Scientist: The target is a DUF995 domain-containing protein from Hyphomicrobiales: MKFRLSVTALFFTCVPLSTTLSATLPEGATELSSQEVRSMYEGKSSDWKSVRIFFASDGSAKMVRKDKKAYGEGNWKVSGNKMCLTIETVQVASGKKQKVDDCYTWHKSGEKYFMRWSGDEAKADAYRDNEPSRLSKGDRVSKEFAGLKK

The starting minibinder is: MSLRERVLEAIARVAERLSERGYTLDIFEDDELVFSSDAGEIVVDGPEDVAESLSEEDRELVERFWRLLHRVGLTEEEKELVRRIVFHAMNVD

Modelled complex:
């Protein structure tokens, strides 16, 4: 009975969690340490818009595109509160290659984490406040990567 | 804001629009772009060579993307930045 009314509260919580990606750091937010950033990624797979990436503990990274038309591999590293990713992508059909370098900067405030892509560094309101929800423990990439590479 | 910065911002906006319409950019070279969609690959190697199979709206976006890339003669560093912008807009965010 009472938990059914709690479901109503979950509806309110779900509604405020709409997919807006724009956030400003709250006052008092602090940078994550390098170890905290490493723990955010190491041994985990991202589930991004169009790609999945596995962040191996040895600093290697593998990527697959969800449409299976590209794959990639490279490295990730942590410097200060920043994770930087270097990936060489390969288009399956043509074998053509492209290199991508990107960095992501991390802050926290209480239990919340804020991540901003380095390309948005001049934008105070470009933090993403739900990035941990797109990371999950385990390798969800390497098997498909091996299949696409061959 | 400089012309170059405005061009880079416009590239990002067009990349976001293309992503919303289901495109990803597979290859970015000086004289060749390759996009993927559910309908297949689209190769662009000049402003006049955009595929006729595209809808008018999609053709306009692809043509605008091409024109922006060539508007100011991007340096190699700016091309690297464009690759990051496009990768982020189409694959990450």
């Amino acid at each position: 009975m009472k938990f059914r009314l709690s479901v109503t509260a979950l509806f309110f919580t779900c509604v405020p969690l709409s997919t807006t990606l724009s956030a400003t750091l709250p006052e008092g937010a602090t940078e994550l340490s390098s170890q905290e950033v490493r723990s955010m990624y190491e041994g985990k797979s991202s589930d991004w818009k169009s790609v999945r990436i596995f962040f191996a503990s040895d600093g290697s990274a593998k990527m697959v595109r969800k449409d299976k038309k590209a794959y990639g591999e490279g490295n990730w590293k942590v410097s200060g509160n920043k994770m930087c990713l270097t990936i060489e992508t390969v288009q399956v059909a043509s074998g053509k290659k492209q290199k991508v370098d990107d960095c992501y900067t991390w802050h926290k405030s209480g239990e919340k984490y804020f991540m901003r892509w380095s390309g948005d560094e001049a934008k105070a309101d470009a933090y993403r406040d739900n990035e941990p929800s797109r990371l999950s423990k385990g390798d969800r990439v390497s098997k498909e990567f091996a299949g696409l590479k061959k | 804001m400089s012309l170059r910065e405005r061009v880079l911002e416009a590239i990002a906006r067009v990349a976001e629009r293309l992503s919303e319409r289901g495109y990803t950019l597979d290859i970015f070279e000086d004289d060749e772009l390759v996009f993927s969609s559910d309908a297949g690959e689209i190769v662009v190697d000049g402003p006049e060579d955009v595929a006729e199979s595209l809808s008018e709206e999609d053709r306009e976006l692809v043509e605008r993307f091409w024109r922006l890339l060539h508007r100011v003669g991007l340096t190699e560093e700016e091309k690297e930045l464009v690759r990051r912008i496009v990768f982020h807009a189409m694959n990450v965010d």

Where do they meet?

Colleague: Mostly on the target's strands and loops. The binder's third helix lies against target Trp48, Met63, Val100 and Trp117, while its strands meet target Arg65, Gln91 and Lys96. Every structure and effect we discuss is computed, not measured. Each step is compared with the template, the best design so far.

Scientist: Binder Ile27 rests on target Lys96, and binder Arg84 on target Asp101. Are I27D and R84M predicted to improve binding, or are they a liability?

Colleague: A liability. Asp27 forms a salt bridge with target Lys96, and Met84 adds target Trp117. But binder Glu32 loses its own bridge to that lysine, so the charge pairing may merely have moved.

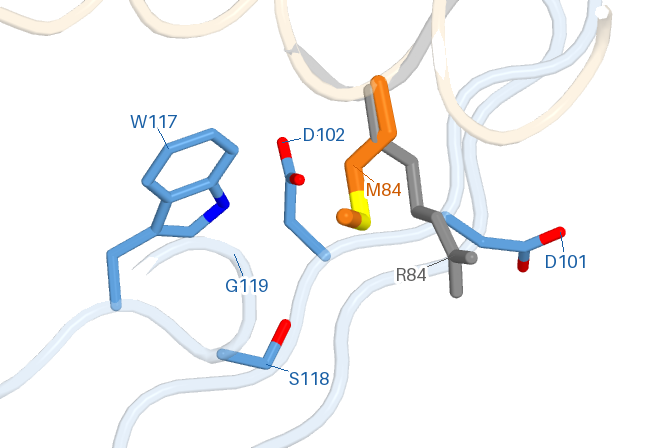
R84M near target Asp101 and Trp117, with the old side chain gray, the new one orange and target residues blue. The close-ups each come from a single predicted structure, whose polar contacts are dashed; the description keeps to bonds found in a majority of the models.

Scientist: Binder Glu29 grazes target Lys97. How would you describe the impact of E29M with R84Y, again replacing the arginine beside target Asp101?

Colleague: Strongly negative, most likely. No reliable pose emerges, so contacts can't explain it.

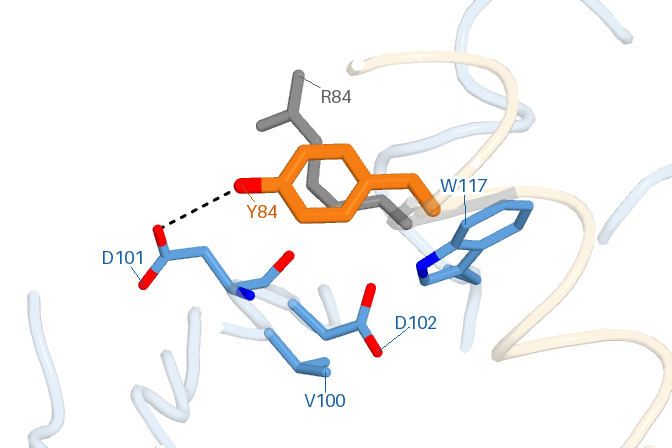
R84Y near target Asp101, Asp102 and Trp117.

Scientist: Binder Glu32 pairs with target Lys96, and binder Phe87 lies on target Met63 and Val100. Up, down or flat for E32F with F87G?

Colleague: Far down in the prediction, with no trustworthy placement. Losing either the charge pair or the hydrophobic ring could be responsible.

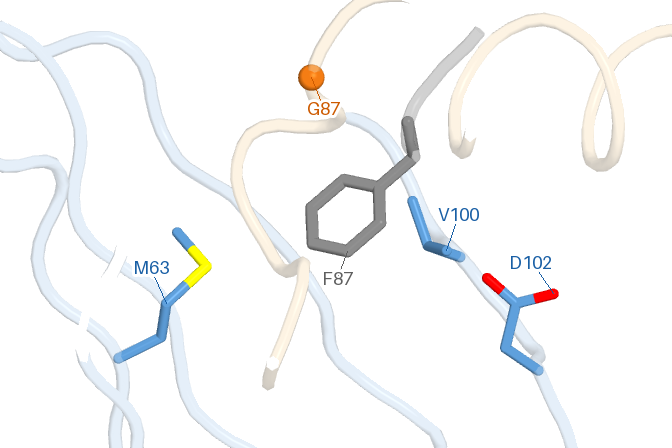
F87G overlaid on the template's pose, near target Met63 and Val100.

Scientist: Binder Thr24 brushes target Arg65, and binder Asn91 sits against target Ser50 and Val51. Should T24Y with N91Y help or hurt?

Colleague: Neither; it's predicted to be neutral. Tyr24 hydrogen-bonds to target Ser50 and Tyr91 to target Arg65, for no net gain. Position 91 keeps its backbone bonds to target Lys49 and Ser50, perhaps explaining its tolerance.

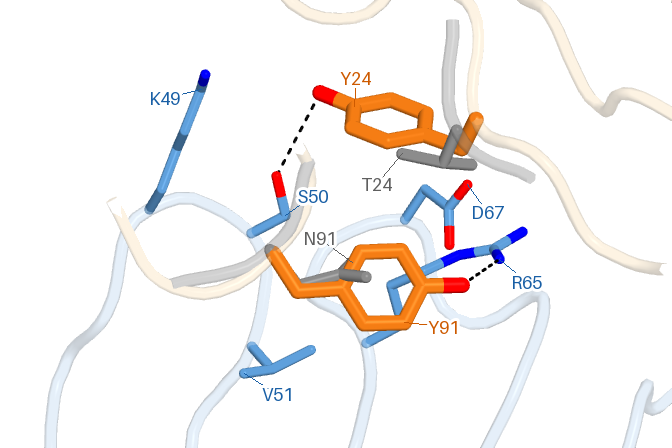
N91Y and T24Y near target Ser50, Val51 and Arg65.

Scientist: Binder Phe28 bonds through its backbone to target Gln98. What's the impact of F28L plus T24I, at the threonine skimming target Arg65?

Colleague: Strongly positive, most likely, and this becomes the template. Leu28 keeps the backbone bond, while Ile24 packs against target Arg65. A branched hydrocarbon plausibly suits arginine's nonpolar stem, though the mutations can't be credited separately.

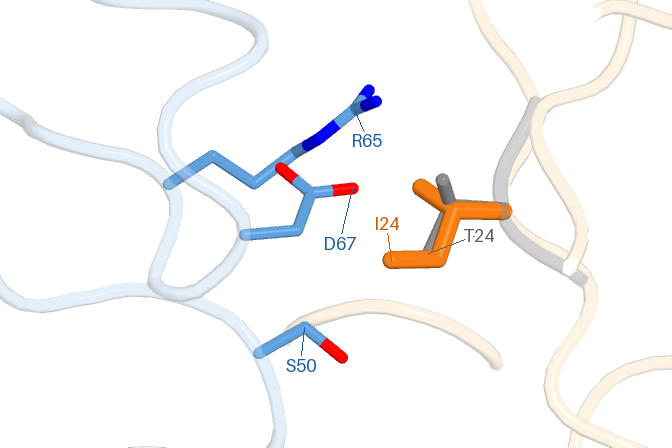
T24I near target Ser50, Arg65 and Asp67.

Scientist: Binder Leu18 has no lasting target contact, and binder Asp26 forms a salt bridge with target Arg65. Up, down or flat for L18Q with D26E?

Colleague: Sharply down, as modelled. Glu26 keeps the bridge and Gln18 bonds to target Lys49 and Ser50, but the binder shifts and its Ile27 leaves target Gln91 and Lys96. The new bonds may come at the expense of fit.

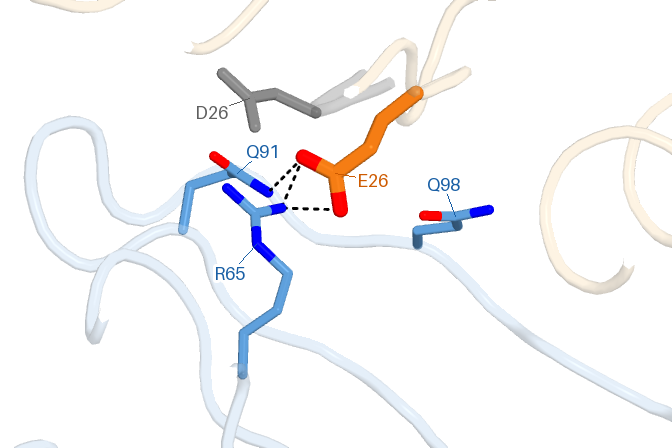
D26E near target Arg65, Gln91 and Gln98.

Scientist: Binder Ile24 leans on target Arg65. Binder Val92 touches target Trp48, with backbone bonds to target Lys49 and Arg134. Are I24L and V92L an improvement or a liability?

Colleague: Neither, by prediction. Both leucines keep the packing and extend it, with Leu92 reaching target Met115 and Arg128 but losing those backbone bonds. The changes may cancel.

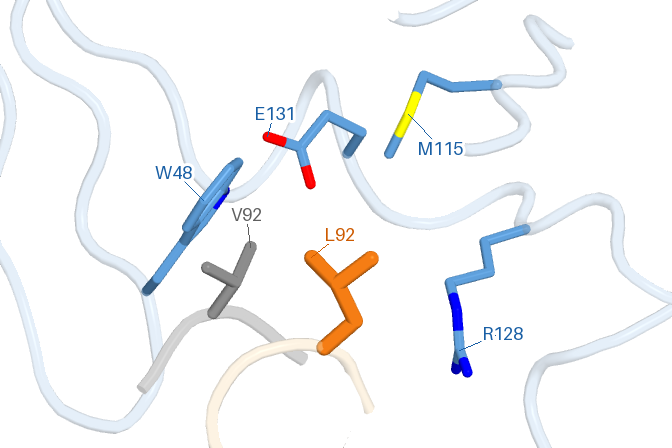
V92L near target Trp48, Met115 and Arg128, with the old binder overlaid on the new pose.

Scientist: Binder Asp93 pairs with target Arg128. How would you describe D93H together with F87Q, at the ring on target Met63 and Val100?

Colleague: Very negative, most likely, with no dependable pose. A hydrophobic contact and a negative charge go together, and either might matter.

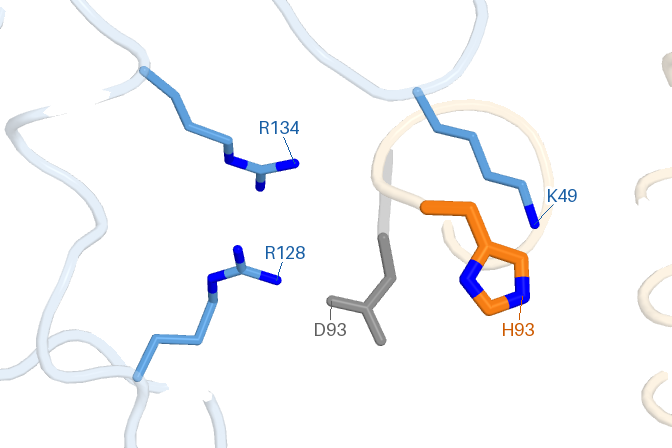
D93H overlaid on the template's pose, near target Arg128 and Arg134.

Scientist: In this template, binder Arg84 lies on target Asp102, and binder Ile85 on target Trp117. Up, down or flat for R84F with I85Y?

Colleague: Far down, computationally. Both rings touch target Trp117, but the binder moves and its first strand loses contacts with target Gln91, Lys96 and Gln98. The added bulk may pull it out of position.

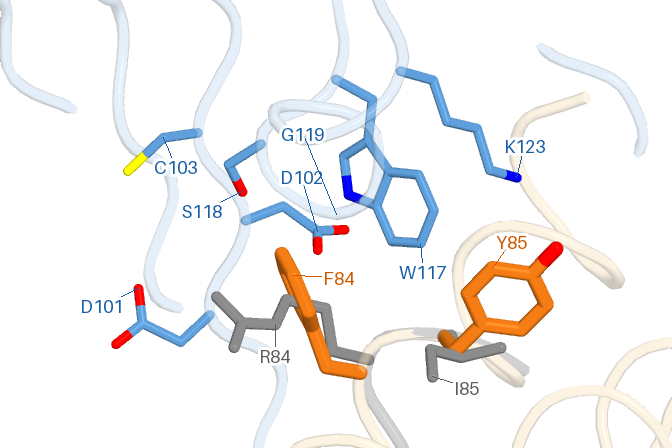
R84F and I85Y near target Asp101, Asp102 and Trp117.

Scientist: Take binder Ile24, on target Arg65, and binder Val92, on target Trp48. Do I24T and V92G help or hurt?

Colleague: They're a large predicted liability. Thr24 still meets target Arg65, but Gly92 loses the tryptophan contact and the backbone bonds. Glycine's flexibility and missing side chain may loosen this end.

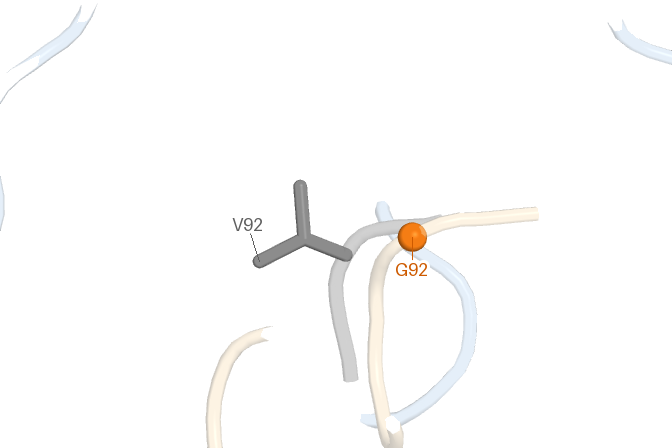
V92G, with the old binder overlaid on the new pose and no target residue close enough to draw.

Scientist: Binder Glu20 just reaches target Lys49. What's the impact of E20R with R84M, at the arginine on target Asp102?

Colleague: Negligible, most likely. Arg20 finds no stable partner, while Met84 keeps target Asp102 and adds Trp117. So position 84 seems not to require a positive charge.

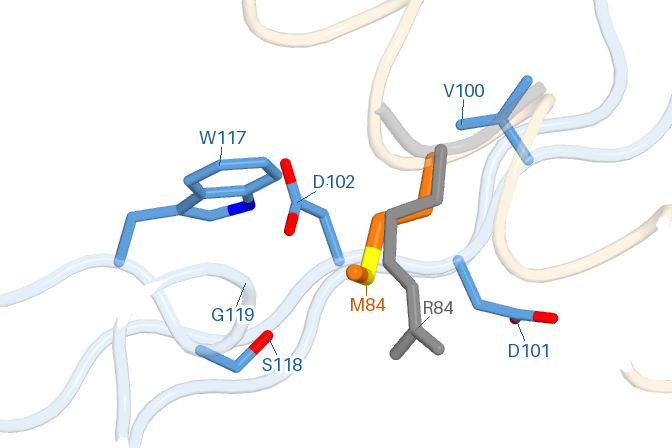
R84M near target Asp102 and Trp117.

Scientist: Binder Phe87 covers target Met63 and Val100, and binder Val92 meets target Trp48. Up, down or flat for F87A with V92A?

Colleague: Steeply down in the prediction, without a credible pose. Trimming both side chains presumably removes too much hydrophobic contact.

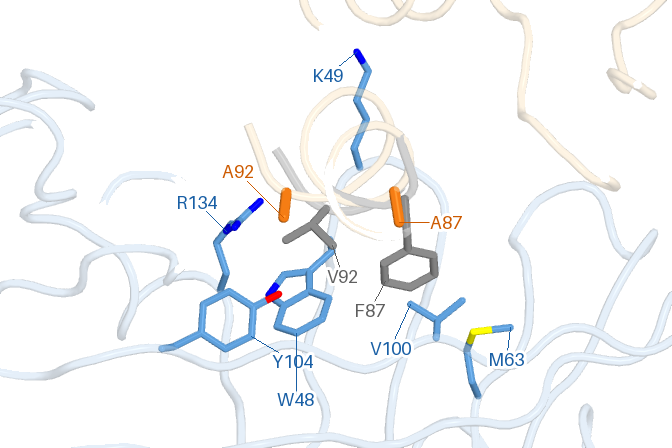
V92A and F87A overlaid on the template's pose, near target Trp48, Met63 and Val100.

Scientist: Binder Ile85 and Val92 touch target Trp117 and Trp48, respectively. Is I85D with V92W an improvement or a liability?

Colleague: A predicted liability. Trp92 reaches target Met115, Arg128 and Glu131, but the backbone bonds vanish and the pose moves. Asp85 also puts a charge against target Trp117, probably a poor match.

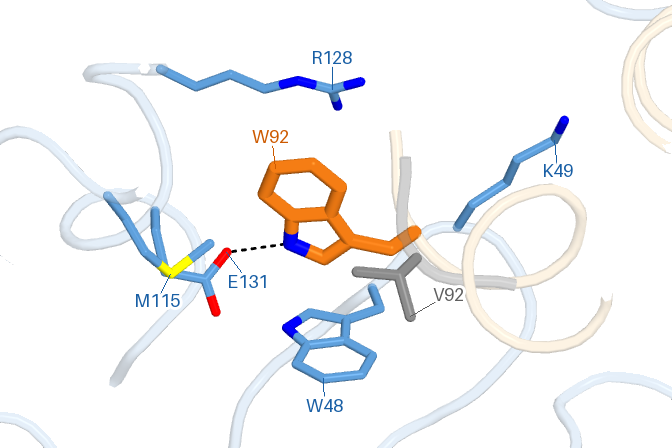
V92W near target Trp48, Met115 and Glu131, with the old binder overlaid on the new pose.

Scientist: Binder Arg84 contacts target Asp102, and binder Asp93 bridges to target Arg128. How would you describe R84F with D93E?

Colleague: Strongly negative, most likely. Glu93 preserves the bridge, and Phe84 lies on target Asp101. A nonpolar ring may suit that acidic patch badly, though the contacts don't settle it.

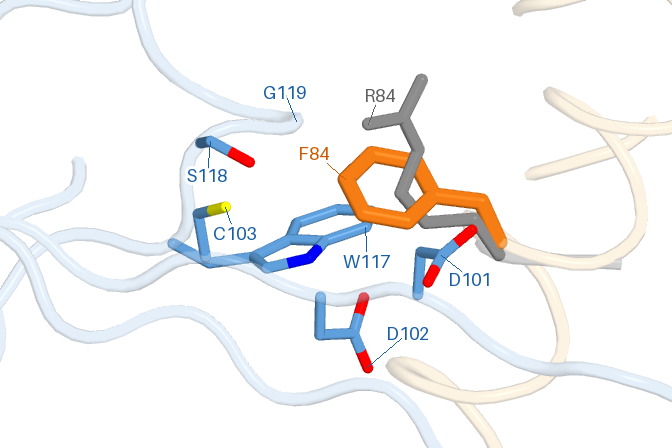
R84F near target Asp101, Asp102 and Trp117.

Scientist: And R84H with I85V, at the binder residues resting on target Asp102 and Trp117: up, down or flat?

Colleague: Down, as modelled. His84 hydrogen-bonds to target Asp102 and the backbone of Asp101, and Val85 stays on target Trp117. The contacts offer no clear explanation.

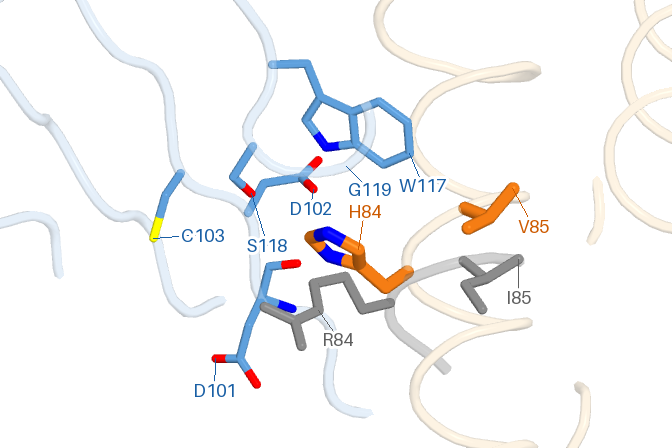
R84H and I85V near target Asp101, Asp102 and Trp117.

Scientist: Binder Glu32 pairs with target Lys96, and binder Phe87 sits on target Met63 and Val100. Should E32N with F87Y help or hurt?

Colleague: They're predicted to hurt badly, and the pose is unresolved. Tyrosine's hydroxyl may be unwelcome on that nonpolar patch, but asparagine also gives up the salt bridge.

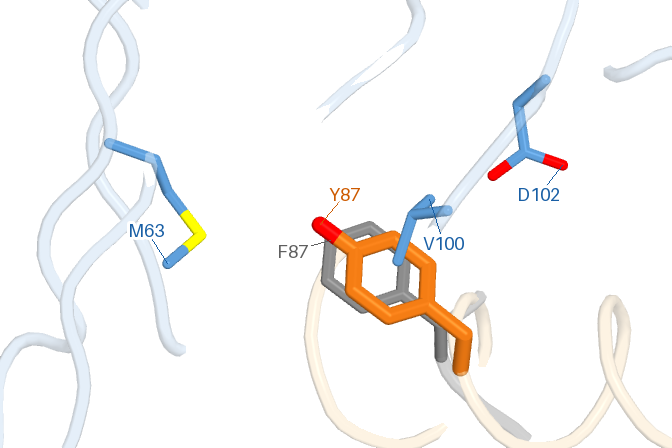
F87Y near target Met63, Val100 and Asp102.

Scientist: Binder Leu28 has a backbone bond to target Gln98, and binder Asp93 pairs with target Arg128. What's the impact of L28R with D93F?

Colleague: Very negative, most likely. The binder shifts, with Phe93 against target Trp117 and Arg128, and Arg28 against target Lys96. Losing a salt bridge and bringing like charges together could both contribute.

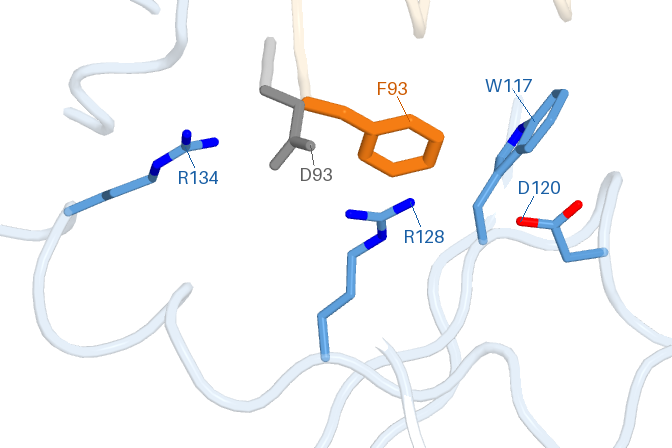
D93F near target Trp117 and Arg128, with the old binder overlaid on the new pose.

Scientist: Binder Glu29 only grazes target Gln98, and binder Asp31 has no regular target partner. Up, down or flat for E29D with D31G?

Colleague: Up in the prediction, so it becomes the template. Asp29 bonds backbone to backbone with target Lys97, packs against target Lys97 and Gln98, and hydrogen-bonds to the backbone of target Lys99. Gly31 makes no lasting contact, but might let the loop settle against that strand.

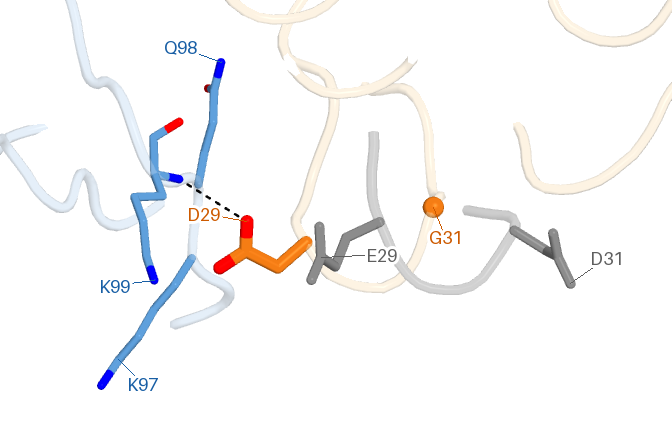
E29D and D31G near target Lys97, Gln98 and Lys99.

Scientist: Which design comes out best overall?

Colleague: That one, carrying T24I, F28L, E29D and D31G. Its interface is confidently modelled, and its predicted binding is far better than the starting design's: MSLRERVLEAIARVAERLSERGYILDILDDGELVFSSDAGEIVVDGPEDVAESLSEEDRELVERFWRLLHRVGLTEEEKELVRRIVFHAMNVD

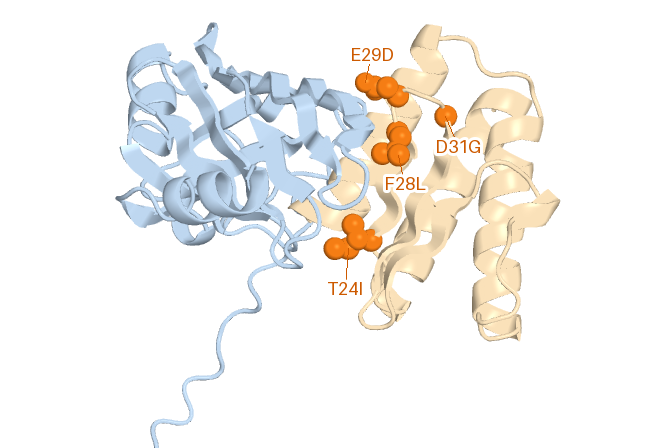
The final complex, with the target pale blue, the binder pale orange and side chains changed from the start as orange spheres.

Scientist: So what does this target want from a binder?

Colleague: The predictions favor hydrophobic contacts flanked by charge pairs. That means binder Phe87 on target Met63 and Val100, Ile85 on target Trp117, valine or leucine at 92 on target Trp48, and isoleucine or leucine at 24 on target Arg65. Acidic binder residues at 26, 32 and 93 meet target Arg65, Lys96 and Arg128. The backbone at binder 91 bonds to target Lys49 and Ser50, while Leu28, Asp29 and Gly31 accompany a close fit along target Lys96 to Lys99.

They disfavor replacing binder Phe87 or Asp93, putting a ring at 84, where arginine or methionine serves, and making 92 tiny or very bulky. Mutations always came in pairs, so each preference is an inference, and extra contacts alone often brought no predicted gain.